# Nanobody design review: a KTSC domain-containing protein from Sphingobium

The target was a KTSC domain-containing protein from Sphingobium.

Target sequence: MIERVTFDDEAHTLCISFRQTGKYLYYDVPAIIFDELCKAVSVGTFFNEQIRGRFACRRDPERRHFGPTD

Starting nanobody, numbered sequentially along the chain: EVQLVESGGGLVQPGGSLRLSCAASGFSFSNYDAIGWVRRAPGKGEELVARLELSSGTTSYADSVKGRFTISADISKNTAYLQMNSLRVEDTAVYYCAKEVIPYYGTPTLRIYWGQGTLVTVSS

Predicted complex (target, then binder):
């Protein structure tokens, strides 16, 4: 379940926060994709169909600043 | 501070009815909000059940529930509802209320607030 989506128009980077799994960064995302996501009837369905597996992504490395498993 | 609390879940026989409620606290529903009900059943992932845009009154339903479920809201009570009629075993799931804060001019962020879920079990 998605809780927040932030789009950096200058970096073409989409940051998606999931309720239980944390933050993921999606790279080289056109602005039109974010615009369409905000208009979607189902944000989760749009993500699975139009974003998931279509853009390079990684888990947000700035999640924690402490501990050996940061 | 901002909370959505679902209620009205339970055990019901096929063909029965339930009404789910979603009460908001710490904020009021506004015309910039969309309210949704999303369910998660074993083996299916999440499925949008119903969505209501508060500004337009526009509703959307999953094909699997059209004609049986009705989403509504009472803004004066800060509460949204899902009326579920003609329930089937396949409707068994945890139902979550969601509030979408739709981005408008100059905001690069979509936010979705979720309740904790309420279990609906449809079994004979």
């Amino acid at each position: 379940m998605i809780e927040r989506v932030t789009f950096d128009d200058e970096a073409h980077t989409l940051c998606i926060s999931f309720r239980q799994t944390g933050k993921y960064l999606y790279y080289d995302v056109p602005a039109i994709i974010f615009d369409e996501l905000c208009k979607a009837v189902s944000v989760g369905t749009f993500f699975n169909e139009q974003i998931r597996g279509r853009f390079a992504c990684r888990r947000d490395p700035e999640r924690r600043h402490f501990g050996p498993t940061d | 501070e901002v909370q959505l609390v679902e209620s009205g879940g339970g055990l019901v026989q096929p063909g029965g009815s339930l009404r789910l409620s979603c009460a908001a606290s710490g904020f009021s529903f506004s015309n910039y909000d969309a309210i949704g009900w999303v369910r998660r059943a074993p083996g299916k992932g999440e499925e949008l059940v119903a969505r209501l845009e508060l500004s337009s009154g526009t509703t959307s339903y999953a094909d699997s529930v059209k004609g049986r479920f009705t989403i509504s809201a009472d803004i004066s009570k800060n509460t949204a509802y899902l009326q579920m009629n003609s329930l089937r075993v396949e409707d068994t799931a945890v139902y979550y209320c969601a509030k979408e804060v739709i981005p408008y001019y100059g905001t690069p962020t979509l936010r979705i607030y979720w309740g904790q879920g309420t279990l609906v079990t449809v079994s004979s």

Every structure and every effect on binding described here was predicted by computer, and none was measured.

## I102V

The first candidate, I102V in the nanobody's CDR3, left predicted binding essentially unchanged. I102 had made no lasting contact with the target, and valine, one carbon smaller, only grazed target C38. Nearby, binder P103 came to rest against target F34 and binder L110 against target C38, but these additions brought no clear benefit. The starting design remained the parent.

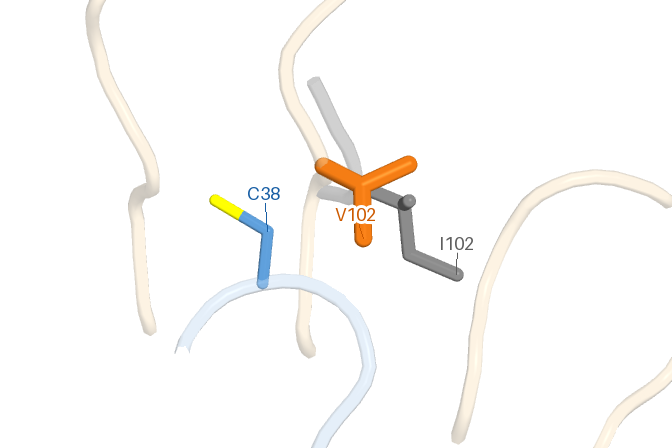
The I102V swap beside target C38, with the old side chain in gray, the new one in orange and the target residue in blue. The close-ups each come from a single predicted structure, whose polar contacts are dashed; some don't hold up in repeat predictions, and the text doesn't count them.

## R111K

Predicted affinity was about the same with R111K. In the parent, this CDR3 arginine lay against target R4, bringing two positive charges close together. Lysine kept both the packing and the like-charge pairing, so one long, flexible, positive side chain apparently stood in for another. The swap was not kept.

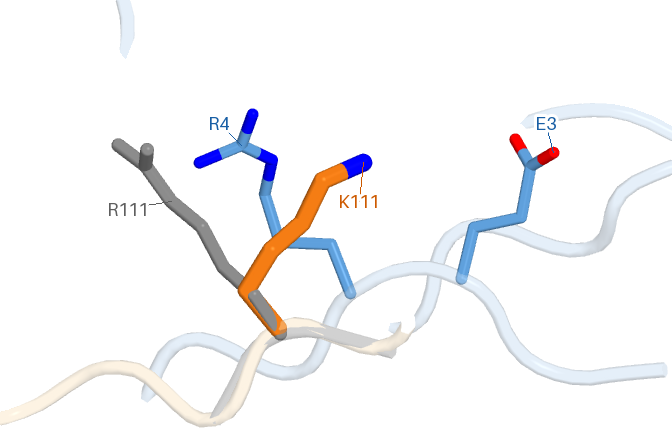
The R111K swap with target E3 and R4.

## I112Q

The I112Q candidate was predicted to bind far more weakly than the parent. I112, in CDR3, formed a backbone hydrogen bond with the backbone of target E3, part of a strand, and packed against E3 and target V43. With glutamine, no reliable binding arrangement emerged, so there were no new contacts to inspect. Glutamine can offer the same backbone bond, which suggests that the loss came from replacing a branched, nonpolar side chain that fitted this site. Isoleucine stayed.

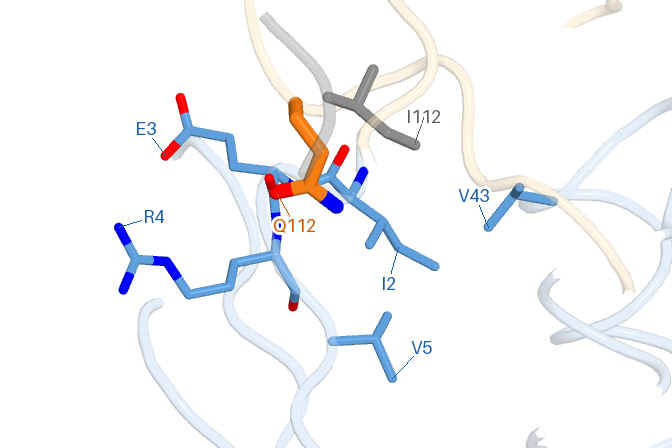
The I112Q variant laid onto the parent's pose, with target I2, E3, R4, V5 and V43.

## E100S

E100S reduced predicted binding and was dropped. The CDR3 glutamate had just brushed target V43, whereas the shorter serine made no stable contact at all. Binder L110 also changed partners, gaining target C38 and losing target V5. Shortening residue 100 may have removed some support from the loop near V43, though such small contact changes did not establish a cause.

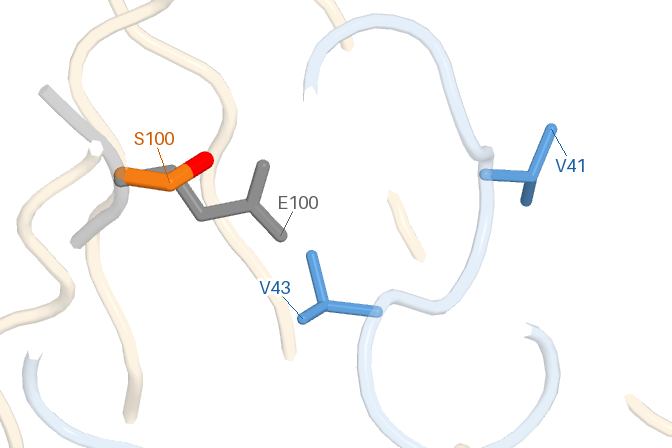
The E100S swap with target V41 and V43.

## R51Y

With R51Y in CDR2, predicted affinity was much lower. The parent's arginine rested against V41 in a target loop, and the tyrosine candidate could not be placed on the target with confidence. Although arginine is charged, its flexible hydrocarbon stem can pack against a valine, and a rigid ring may not have fitted the same space. The parent kept R51.

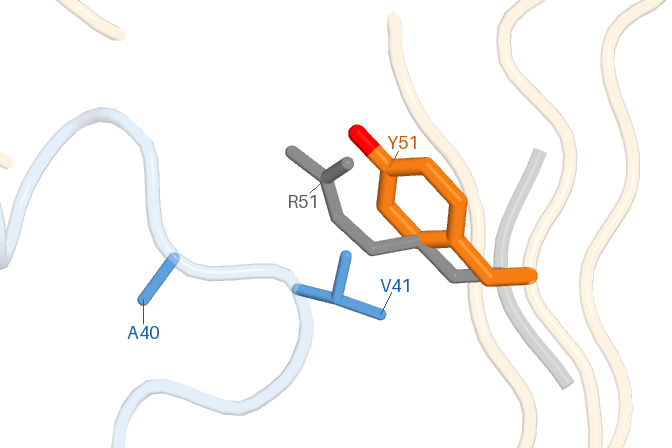
The R51Y swap with target A40 and V41.

## L110H

L110H sharply reduced predicted binding. This CDR3 leucine shared a backbone-to-backbone hydrogen bond with target V5 and nestled against target V5 and V43. The histidine version gave no dependable complex and was discarded. A flat, polar ring was probably a poor substitute beside two valines, whose side chains offer no hydrogen-bond partners for its nitrogens.

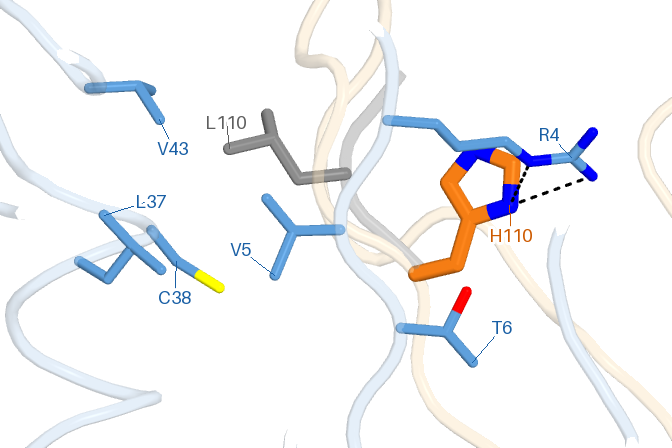
The L110H swap with target R4, V5, T6, L37, C38 and V43.

## T109W

Predicted affinity fell steeply with T109W. In the parent, this CDR3 threonine leaned on target R4 and hydrogen-bonded to target T6, two residues on the same face of the strand. With tryptophan, the nanobody's placement became uncertain. Losing the small hydroxyl-bearing side chain, adding a bulky ring, or both could have disturbed the fit along the strand. Threonine was retained.

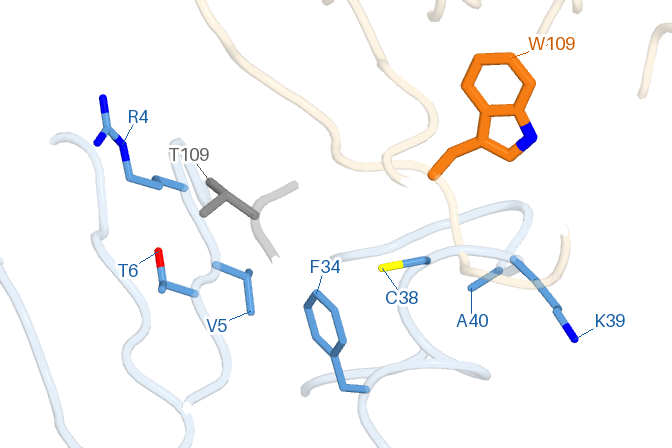
The T109W variant overlaid on the parent's pose, with target residues including R4, V5, T6 and F34.

## L110W

The L110W candidate was predicted to bind much more weakly and was set aside. Where leucine had bonded to the backbone of target V5 and packed against V5 and V43, tryptophan yielded no trustworthy bound structure. Tryptophan is largely nonpolar, so polarity alone seemed unlikely to explain both this result and L110H. The simpler inference was that the site suited leucine's size and aliphatic shape better than either ring.

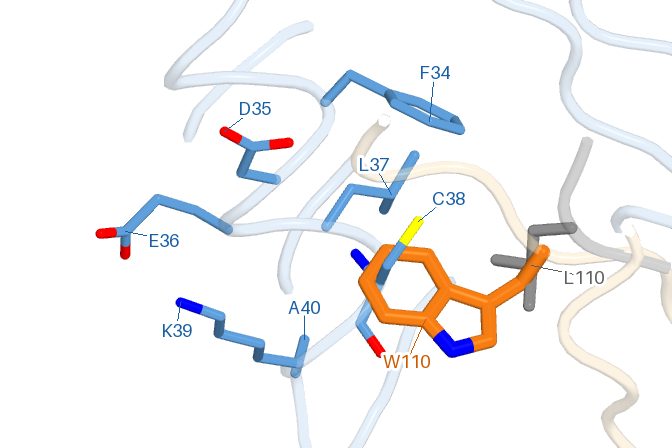
The L110W variant superimposed on the parent's pose, with target residues F34 through A40.

## R111F

Predicted binding was greatly reduced by R111F. The swap removed the positive charge that had sat close to target R4, which might have been expected to relieve repulsion, yet no convincing complex was found. Since lysine had been tolerated, position 111 seemed to need a flexible, water-compatible side chain, or perhaps the charge itself for a reason the contacts did not reveal. Arginine remained in the parent.

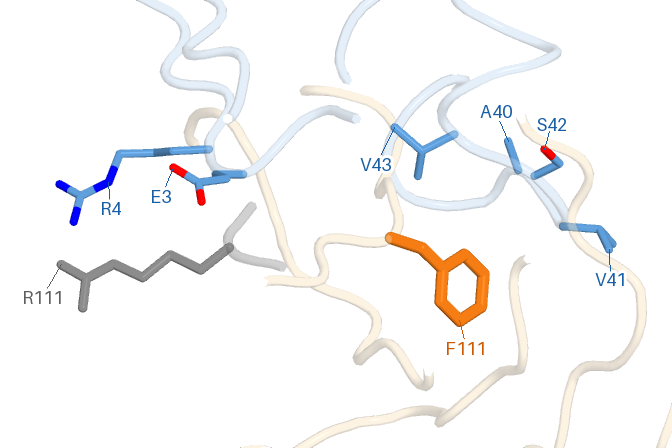
The R111F variant laid onto the parent's pose, with target E3, R4 and A40 through V43.

## I112L

I112L gave far lower predicted affinity and was rejected. The parent's isoleucine paired with the backbone of target E3 and touched E3 and V43, while the leucine candidate had no well-defined binding mode. The two residues are equal in size and similarly nonpolar, but isoleucine branches next to the backbone and favors extended strands. Together with I112Q, this suggested that position 112 depended on that particular shape.

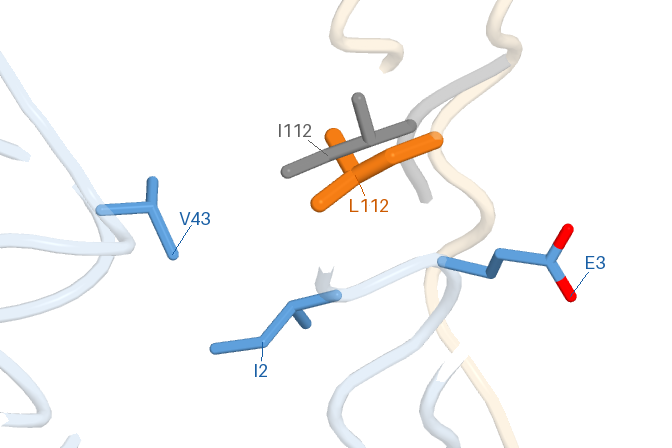
The I112L variant overlaid on the parent's pose, with target I2, E3 and V43.

## P108R

The P108R candidate was predicted to bind more tightly. Proline at this CDR3 position had contributed only a hydrogen bond between its backbone and that of target F7. Arginine preserved the bond, packed against target F7 and F34, and formed salt bridges with target D9 and D35. Binder L110 lost its packing against target V5, but the balance was still favorable.

Arginine appeared to suit this site in two ways: its long stem could lie along the aromatic rings, and its charged tip could reach the two aspartates. This candidate became the parent.

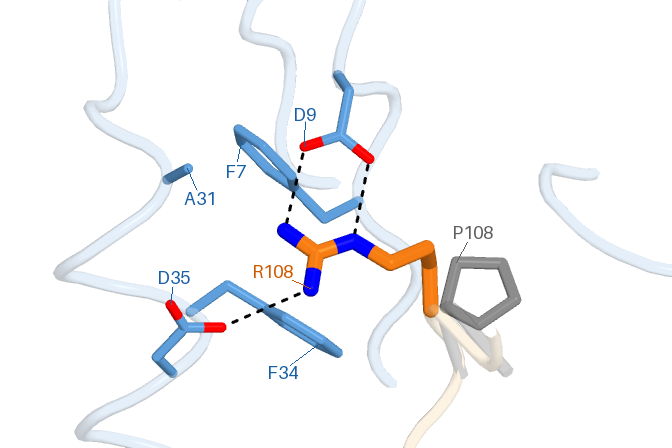
The P108R swap with target F7, D9, A31, F34 and D35.

## Y104R

Adding Y104R improved predicted binding. Neither tyrosine nor arginine at this CDR3 position held a steady contact with the target, and the only new contact was between binder P103 and target F34. That contact had also appeared with I102V without a clear benefit, so the contacts did not explain the result. An indirect effect on loop shape or overall charge was possible. The new parent carried P108R+Y104R.

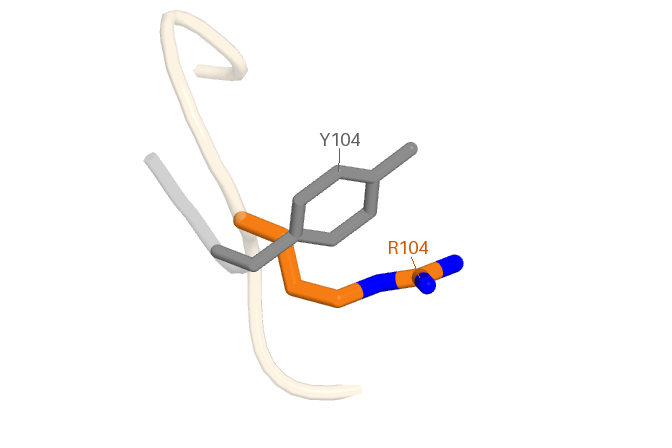
The Y104R swap, with no target residue near enough to be drawn.

## E100Y

Predicted affinity was higher with E100Y. The parent's glutamate only skimmed target V41 and V43, whereas tyrosine packed against V43. Elsewhere, binder R51 gained a hydrogen bond to the backbone of target A40, and binder L110 gained contact with target C38.

Serine had also removed the negative charge at position 100 but had lowered predicted affinity in an earlier parent. The benefit therefore probably came from a larger side chain filling space against a nonpolar surface. P108R+Y104R+E100Y was carried forward as the parent.

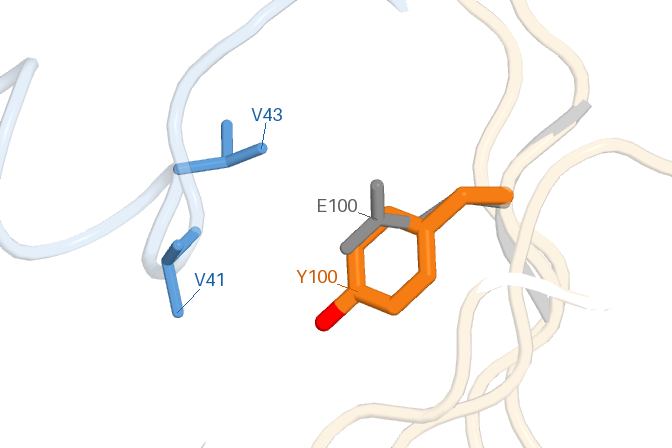
The E100Y swap with target V41 and V43.

## P103S

With P103S, the nanobody was predicted to bind more weakly. The CDR3 proline had sat against F34 and C38 on a target helix, and serine kept neither contact. The changes spread further: binder R108 stopped packing against target F7 and D9, and framework E46 lost its hydrogen bond to the backbone of target M1. A new contact between binder T107 and target T6 did not compensate. Proline probably supplied both a small nonpolar surface and a restraint on loop shape, and it was kept.

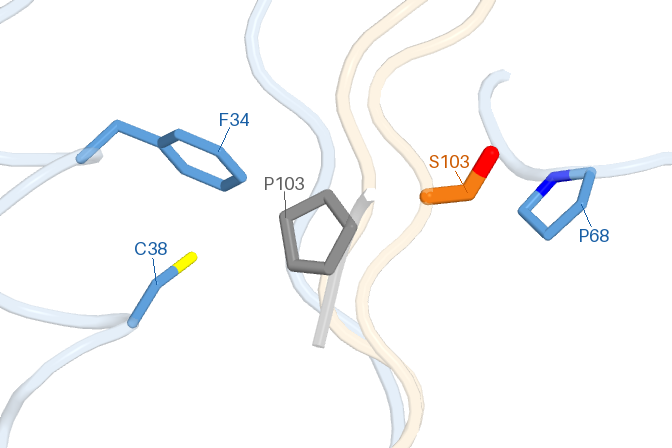
The P103S swap with target F34, C38 and P68.

## R108P

R108P, which restored the starting residue, lowered predicted affinity. The backbone hydrogen bond with target F7 survived, but the packing against target F7, D9 and F34 disappeared along with the salt bridges to D9 and D35. This supported the view that the arginine side chain still mattered with Y104R and E100Y present. The parent retained R108.

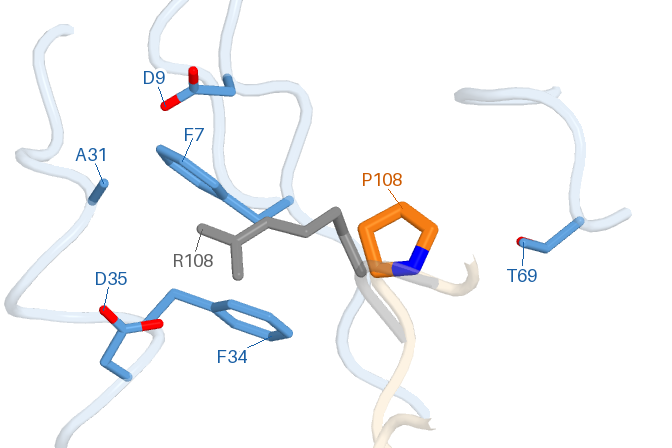
The R108P swap with target F7, D9, A31, F34, D35 and T69.

## T109E

Predicted binding was effectively unchanged by T109E. Threonine had packed against target R4 and hydrogen-bonded to target T6. Glutamate touched both and formed a salt bridge with R4, but gave up the hydrogen bond to T6. One polar interaction seemed to have been traded for another of similar worth, in contrast to the large predicted loss with tryptophan. The swap was not adopted.

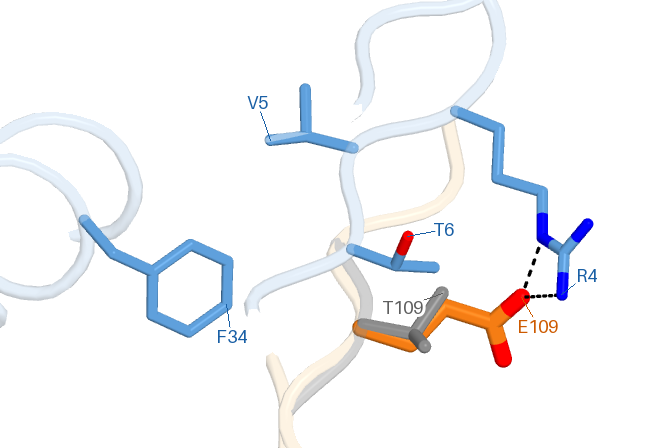
The T109E swap with target R4, V5, T6 and F34.

## The final design and what the target favored

The best design was E100Y+Y104R+P108R. It was predicted to bind far more tightly than the starting nanobody, and its interface was modelled with confidence.

Final sequence: EVQLVESGGGLVQPGGSLRLSCAASGFSFSNYDAIGWVRRAPGKGEELVARLELSSGTTSYADSVKGRFTISADISKNTAYLQMNSLRVEDTAVYYCAKYVIPRYGTRTLRIYWGQGTLVTVSS

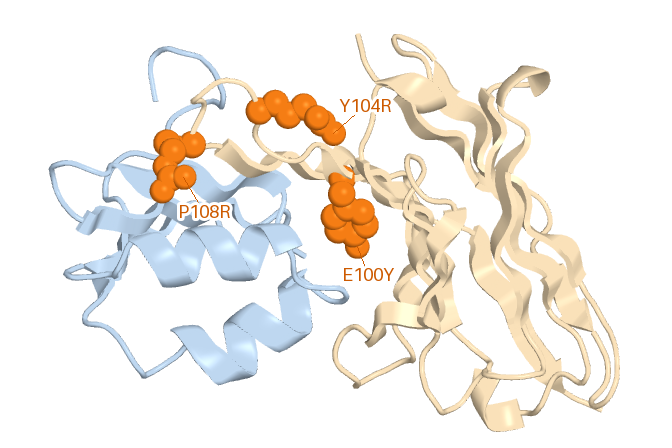
The whole final complex, with the target in pale blue, the nanobody in pale orange and the side chains of E100Y, Y104R and P108R as orange spheres.

The predictions favored a CDR3 that ran alongside the target's first strand, with binder residues 108, 110 and 112 making backbone hydrogen bonds to target F7, V5 and E3, respectively. Side-chain shape appeared critical along this stretch. In the final model, binder L110 packed against target C38 and V43, and binder I112 against target I2, E3 and V43. At position 108, arginine was preferred to proline, reaching both the aromatic pair F7 and F34 and the acidic pair D9 and D35 on the target. The intervening positions, which faced target R4, accepted polar residues: threonine or glutamate at 109, and arginine or lysine at 111.

Around this core, the predictions favored covering the target's nonpolar surface, with binder Y100 on V43, binder P103 on F34 and C38, and binder R51 on V41. R51 also hydrogen-bonded to the backbone of target A40 and V41. Arginine was preferred to tyrosine at 104, although it had no steady target contact. Other binder residues contributed contacts but were never varied: E46, Y96 and W114 surrounded target M1, L48 and S60 met target V41, and the backbone of G115 bonded to target R19.

The swaps to avoid, as far as they were sampled, were rings at binder positions 51, 109, 110 and 111 and replacements for I112, even leucine, all of which greatly reduced predicted binding. Serine at 100 or 103 carried a smaller predicted cost. Overall, the predictions favored keeping the closely fitted aliphatic residues of the paired strand and extending side chains where the starting design had made little contact, as at positions 100 and 108.